Shaping a minibinder against a bacterial acetyltransferase

Our target was a bacterial GCN5-related N-acetyltransferase, from a family that typically transfers acetyl groups from acetyl-CoA. The site was a largely helical surface where aromatic and small nonpolar side chains lay among charged ones.

Target sequence: MEIQMMQKGHILWDKTILFAQSCSWKAGSYLAERMKVNAFKDWERVVAAIENENIIGYCTLSEKDELSEEYEYSPFIGFVFVDEQHRGKRISEKMIQHILSYAKSIGFRTVYIMSGEQGLYEKYGFEKIGDFHTIYGTKDQLFHISL

Starting binder, 67 residues: LKELIKELREIAETIEDPEEAMKKARKFYEEKGNLKDEEKRKELAREYIKVVLKVFVKEILKEELLQ

Predicted complex (target, then binder):
Amino acid sequence: MEIQMMQKGHILWDKTILFAQSCSWKAGSYLAERMKVNAFKDWERVVAAIENENIIGYCTLSEKDELSEEYEYSPFIGFVFVDEQHRGKRISEKMIQHILSYAKSIGFRTVYIMSGEQGLYEKYGFEKIGDFHTIYGTKDQLFHISL
Amino acid sequence: LKELIKELREIAETIEDPEEAMKKARKFYEEKGNLKDEEKRKELAREYIKVVLKVFVKEILKEELLQ
Repeated sequence: MEIQMMQKGHILWDKTILFAQSCSWKAGSYLAERMKVNAFKDWERVVAAIENENIIGYCTLSEKDELSEEYEYSPFIGFVFVDEQHRGKRISEKMIQHILSYAKSIGFRTVYIMSGEQGLYEKYGFEKIGDFHTIYGTKDQLFHISL
Repeated sequence: LKELIKELREIAETIEDPEEAMKKARKFYEEKGNLKDEEKRKELAREYIKVVLKVFVKEILKEELLQ
């Protein structure tokens, strides 16, 4: 199993688009469209997990997630998805570890996650800050981790 | 550019079915999005992604109502 940090021009960019568009999670379609038009800043990344030449999961590092601009939290890990047949193997943890290493290397001191998952990100070393309203009107947990 | 943005936003506003709205927005962007002026091209791309997000939110809400 291999982890690839990517931006447009990467050999796996288009393959990751196709996977995100067709995967079981509908949020993947939004990521796929964002990748197609390259709506990313130069430091933002899409991450893929690869097994036997197949994409089996993805996530992102980006400036914003579901929070309103009035909050200054940044950057976020988002779009965390692992193929259903590969779950329970801590693949999301491995992708996140690569993202955290990268984020530290480019000068970030803290990384955030918004998620409704119970217990998962705590296990990965994140600490819950609180519950926040998203730009969609829903309420999610906000987590952070110090680099 | 304003006219293109207006047409794009109207797709999200006038089509209730998220799948149909997404297909039409994508086709529109594929046909009109390759503008020669780089700044205008980037602006249209950002507006396209806002439309895609709006359609995606509609899809999530539609699924919650069906449950």

At the start, the binder's third helix lay along the target's Lys26, Tyr30, Glu33 and Val37 and reached the loop residue Tyr136, with its second helix contributing alongside. Every structure and binding effect here was computed, and none was measured. A script chose the mutations, applying each set to the best design so far, which we call the reference.

1. The pair Y29I and E63Q was predicted to match the reference. The binder's Ile29 rested on target Val37, as the tyrosine had. Gln63 gave up the glutamate's salt bridge and only grazed target Lys26, which suggested that this charge pair was dispensable. We kept the starting design.

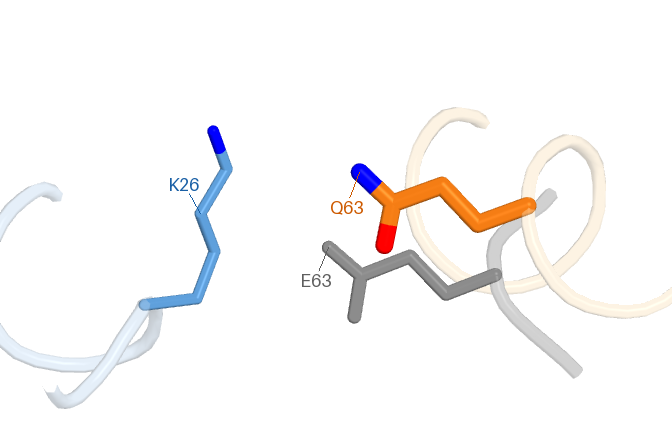
E63Q beside target Lys26, with the old side chain gray, the new one orange and target residues blue. These views use one predicted model apiece and draw its polar contacts as dashes; the text counts only contacts that most of the models share.

2. For the variant with Y48H, V52M, F56I and E63K, predicted affinity declined. The binder's Tyr48 had hydrogen-bonded to target Glu33, Val52 had lain against Tyr30 and Glu33, and Phe56 against Lys26 and Ala27. The variant could not be placed reliably, so we could not single out a cause.

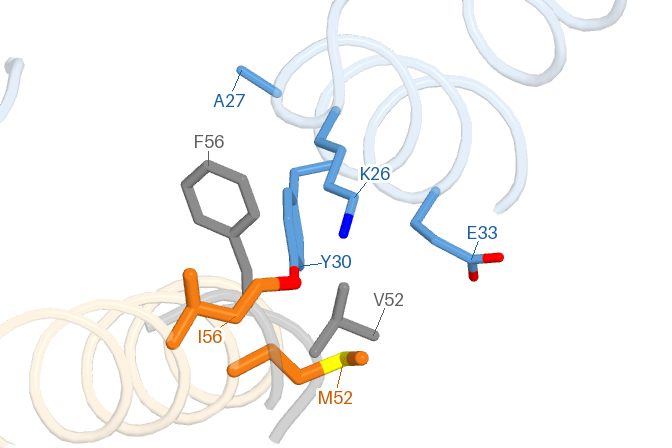
F56I and V52M with target Lys26, Ala27, Tyr30 and Glu33.

3. In terms of modelled binding, I49Q with E63D was a step backward. The binder's Ile49 had sat among target Tyr30, Glu33, Arg34, Val37 and Ala39. A polar amide may have been costly to bury there, although the binding geometry was uncertain and the acid facing target Lys26 had also been shortened.

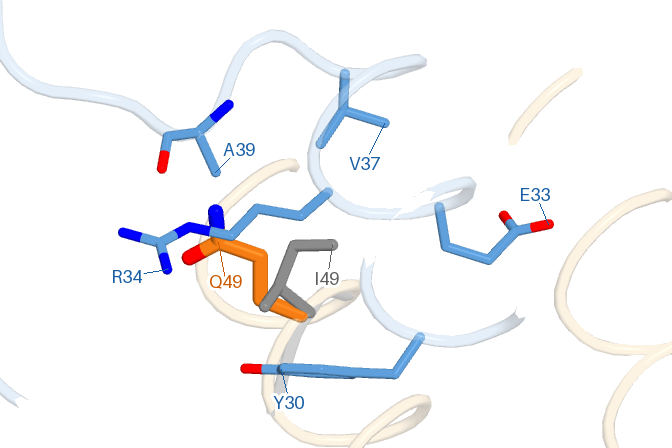
I49Q, overlaid on the earlier pose, with target Tyr30, Glu33, Arg34, Val37 and Ala39.

4. Together, Y29N and Y48P underperformed the reference in the prediction. Both binder tyrosines had covered target Val37, and Tyr48 had also bonded to Glu33. No dependable pose emerged, but losing both rings probably uncovered the valine, and proline tends to disrupt a helix.

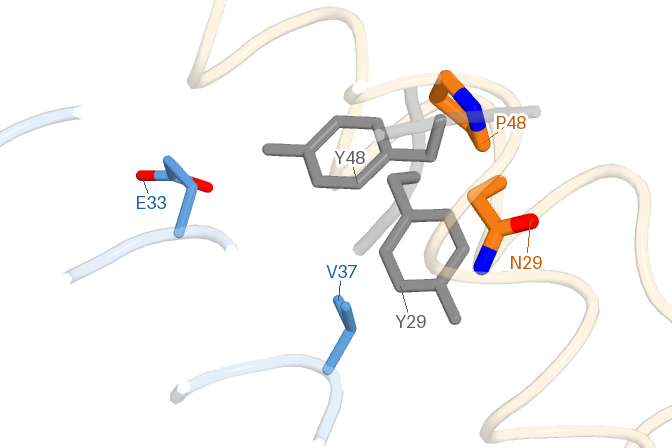
Y48P and Y29N, overlaid on the earlier pose, with target Glu33 and Val37.

5. With Y29I, Y48H, I49Q and V52R, computed affinity fell. This variant also lacked a trustworthy placement. Y29I had been tolerated before, so suspicion fell on the other mutations, which put polar or charged groups where the binder had covered target Tyr30 and Val37.

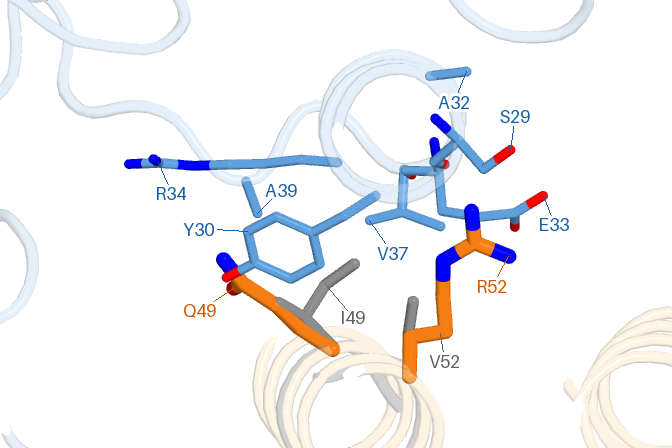
I49Q and V52R, overlaid on the earlier pose, with target residues including Tyr30, Glu33 and Val37.

6. K32Q with E63K was neither a gain nor a loss in predicted binding. The binder's Lys32 had made no lasting contact, while Lys63 replaced the acidic partner of target Lys26 with a like charge. That again suggested position 63 mattered little, though the pose was too uncertain to confirm it. The reference stayed.

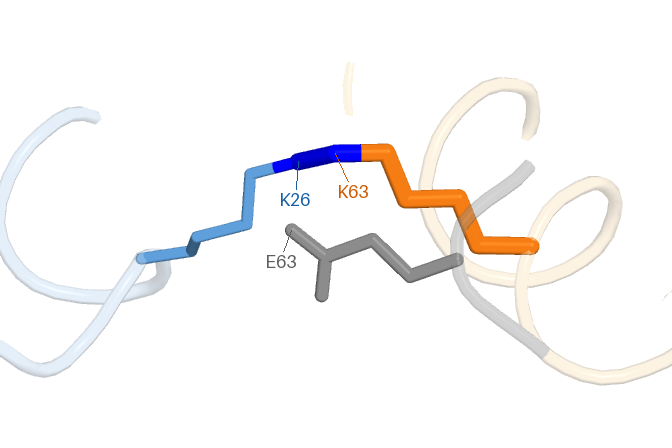
E63K beside target Lys26.

7. The substitutions V52T and F56Y were predicted to trail the reference. Each brought a hydroxyl to a nonpolar binder position, the first facing target Tyr30 and Glu33, the second Lys26 and Ala27. Burying a hydroxyl without a partner could explain the loss, but we had no reliable pose to check.

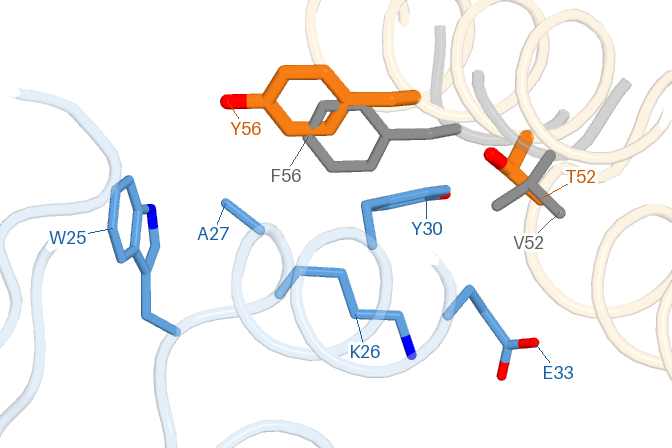
F56Y and V52T with target Trp25, Lys26, Ala27, Tyr30 and Glu33.

8. For the R41K and E59Q variant, expected affinity held steady. Neither residue at binder position 41 engaged the target consistently. Gln59 lost both the packing and the salt bridge that glutamate had made with target Lys26, so this charge pair also seemed expendable. The mutations were not retained.

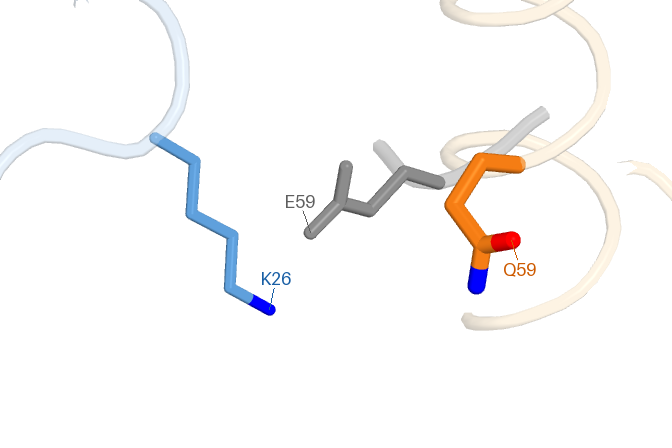
E59Q beside target Lys26.

9. A45G with V57T was a setback for predicted binding. The binder's Ala45 had touched target Val37, and Val57 had touched Tyr136. Glycine removed a methyl group and threonine added polarity, either of which might have weakened a nonpolar contact. The model could not settle on a placement.

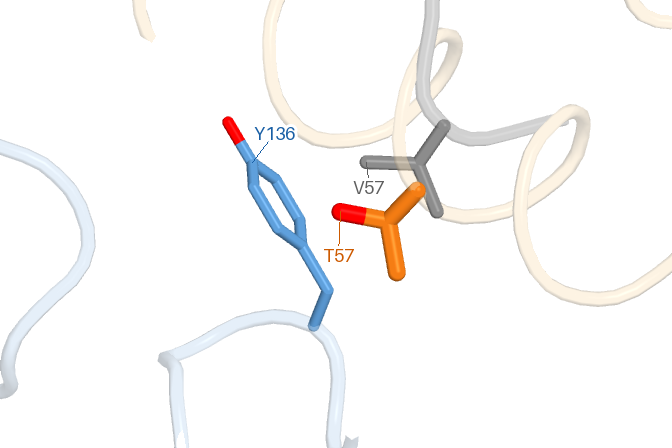
V57T beside target Tyr136.

10. The combination of I49L and E63D was computed to be level with the reference, and we set it aside. The binder's Leu49 kept target Glu33, Arg34 and Val37 but let go of Tyr30 and Ala39, while Asp63 still paired with Lys26. Because variant 3 shared E63D, this pointed to glutamine at position 49 as the earlier problem.

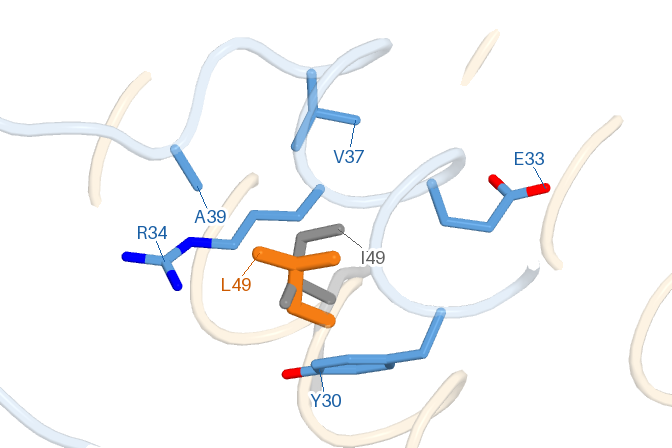
I49L with target Tyr30, Glu33, Arg34, Val37 and Ala39.

11. For the variant carrying K24R, K42Q, R46F and V57A, predicted affinity improved. Binder positions 42 and 46 had previously made no stable contact. Now Phe46 lay against the target loop at Ala39, Phe40 and Lys41, and Gln42 hydrogen-bonded to the backbone of target Phe40. The binder's unchanged Arg41 found the backbone of target Val37, Ala57 still met target Tyr136, and position 24 stayed out of contact. The added grip on the loop was a plausible explanation, though no mutation was tested alone. This became the reference.

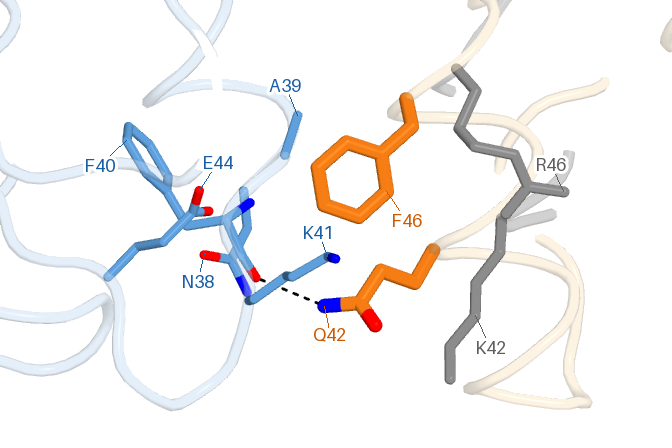
R46F and K42Q with target Asn38, Ala39, Phe40, Lys41 and Glu44.

12. In terms of modelled binding, Q42W with Y48L was a large step backward. It removed the binder side chains that had hydrogen-bonded to the target's Phe40 backbone and to Glu33. Leucine could offer no such bond, and tryptophan may have crowded the loop, but no credible pose was available to separate these effects.

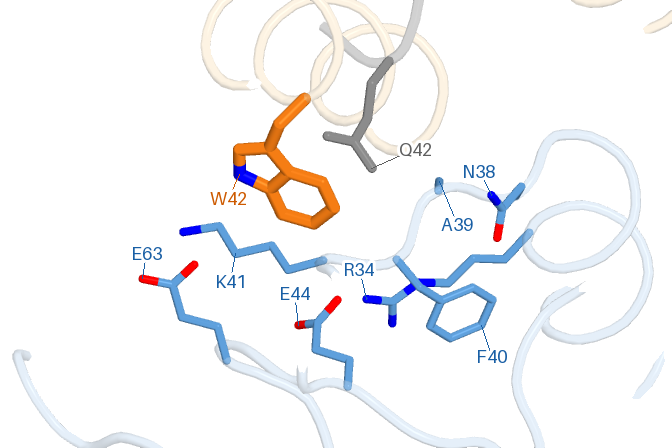
Q42W with target residues including Asn38, Ala39, Phe40 and Lys41.

13. R26Q with I49A outperformed the reference in the prediction. The binder's Gln26 replaced a salt bridge to target Glu33 with a hydrogen bond and close packing. Ala49 gave up the isoleucine's broad contact and only brushed target Arg34 and Ala39. Position 49 evidently did not need bulk, although the contacts alone did not explain the gain. Both mutations went forward.

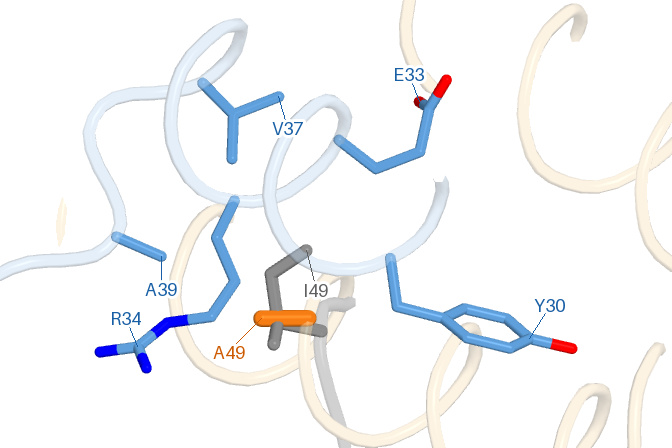
I49A with target Tyr30, Glu33, Arg34, Val37 and Ala39.

14. With F46L, A49G, F56W and A57V, computed affinity stayed about the same. The binder's Leu46 held the same loop residues as phenylalanine, and Gly49 remained marginal. The pose shifted: Trp56 traded target Lys26 and Tyr136 for Trp25 and Phe79, and Val57 added target Glu66 and Ile135. The binder's Arg41 lost its backbone bond. Gains and losses may have cancelled, and we kept the reference.

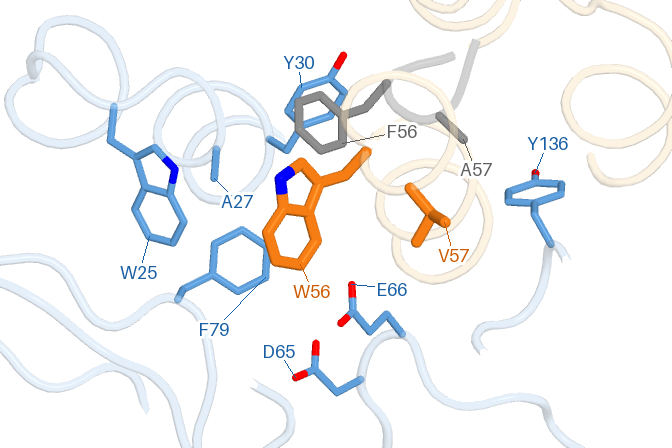
F56W and A57V with target residues including Trp25, Tyr30, Glu66, Phe79 and Tyr136.

15. F46E with A57F was a loss for predicted binding. The binder's Glu46 formed a salt bridge with target Lys41 and kept Ala39, but no longer lay against Phe40. Phe57 reached target Thr138 as well as Tyr136, and the pose moved. Either the charge pair was a poor substitute for nonpolar packing, or the larger residue at 57 displaced the helix unfavorably.

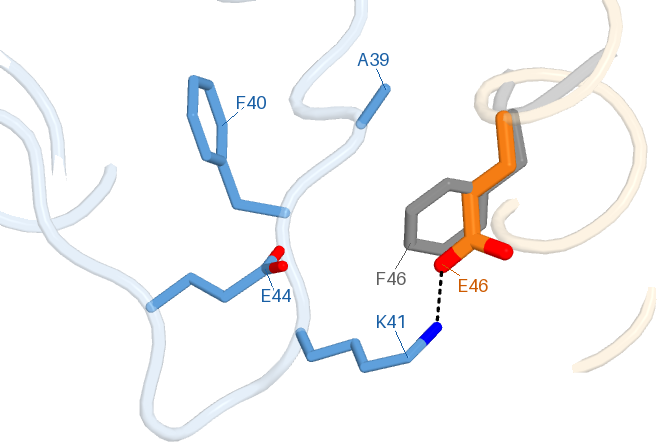
F46E with target Ala39, Phe40, Lys41 and Glu44.

16. The pair L53G and F56V was predicted to beat the reference. The binder's Leu53 had leaned on target Ile135 and Tyr136, whereas glycine scarcely reached Tyr30 and Tyr136. Val56 kept only target Tyr30 from the phenylalanine's wider footprint. The binder shifted, bringing its Ala49 against target Arg34 and its Glu63 against target Lys26, while its Arg41 lost the backbone bond. Smaller side chains perhaps let the helix seat better. We adopted both.

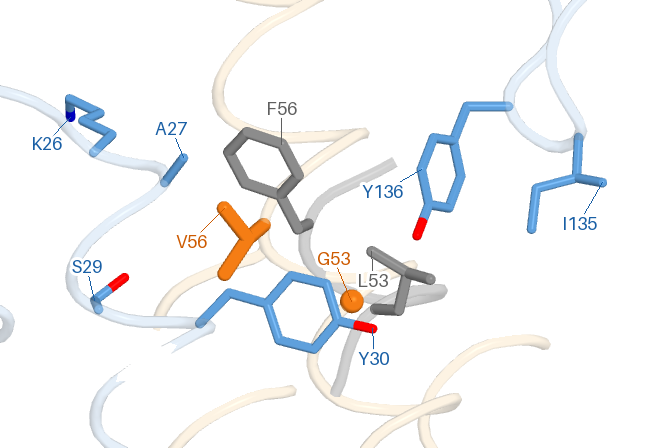
F56V and L53G with target residues including Lys26, Tyr30, Ile135 and Tyr136.

17. For the E59Q and L65A variant, expected affinity rose. The binder's Gln59 lay against target Lys26 without the former salt bridge, and Val56 joined it there as Glu63 withdrew. Position 65 had no persistent contact before or after. E59Q had brought no gain in variant 8, so the benefit could have come from the altered setting or indirectly from L65A. This became the reference.

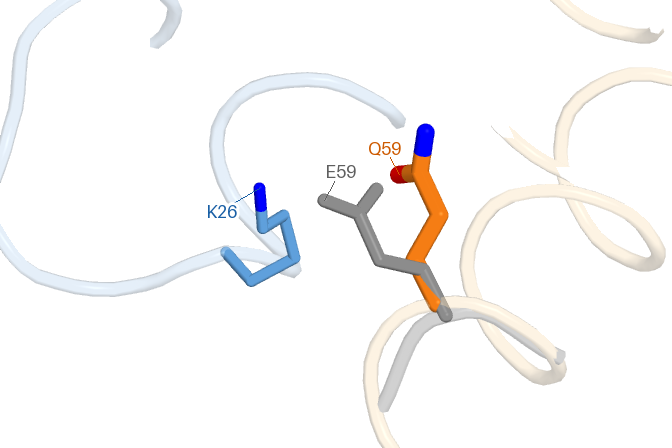
E59Q beside target Lys26.

18. In terms of computed binding, Y29L with V56I was a major step backward. The binder's Leu29 still touched target Val37, while Ile56 kept target Tyr30 but exchanged Lys26 for Ser29. Elsewhere, binder Gln26 lost its packing on target Glu33, and binder Val52 came off target Tyr30. The extra carbon at 56 may have disturbed a close fit, but the lost ring at 29 could also have contributed. We discarded both.

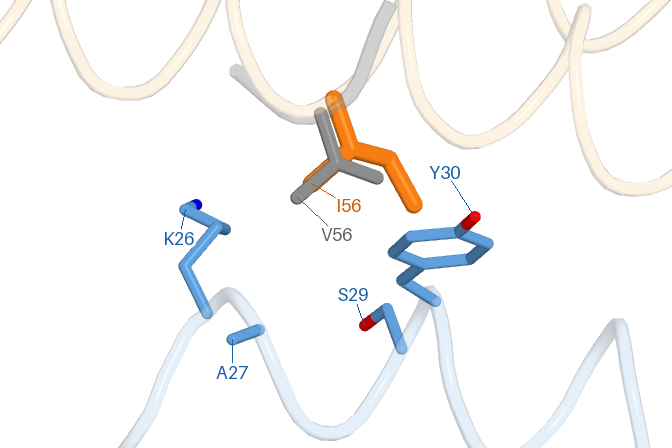
V56I with target Lys26, Ala27, Ser29 and Tyr30.

The best design was variant 17, predicted to bind far better than the start, with a confidently modelled interface. It carried K24R, R26Q, K42Q, R46F, I49A, L53G, F56V, V57A, E59Q and L65A.

Final binder: LKELIKELREIAETIEDPEEAMKRAQKFYEEKGNLKDEEKRQELAFEYAKVVGKVVAKQILKEEALQ

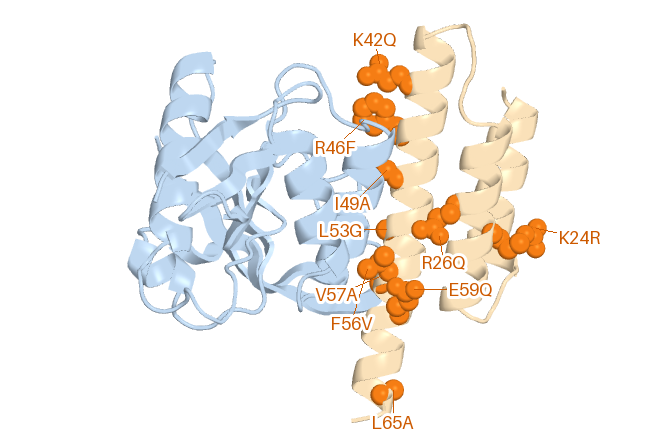
The final complex, with the target pale blue, the binder pale orange and side chains that differ from the start as orange spheres.

So what did this target want? The predictions favored covering target Val37 with the binder's Tyr29, Ala45 and Tyr48, and hydrogen-bonding to target Glu33 through Tyr48 and Gln26. Every variant that replaced Tyr48 or Val52 fared worse, though always with other mutations present. The target's Ala39 to Lys41 loop suited a sizeable nonpolar residue at binder position 46, with phenylalanine retained and leucine apparently tolerated.

Along the rest of that helix, the predictions favored small side chains: Ala49 and Gly53, Val52 and Val56 against target Tyr30, and Ala57 against target Tyr136. Larger residues were sometimes tolerated, so fit depended on the neighbors and the pose. The binder's Gln59 and Ile60 packed against target Lys26, which did not appear to need a salt bridge, and its Leu61 met target Thr138.

As for what to avoid, the predictions leaned against polar side chains at binder positions 49 and 52, an acid at 46, proline in the contact helix, and enlarging Val56 while replacing Tyr29. Most of these lessons came from combined mutations, and all awaited experiment.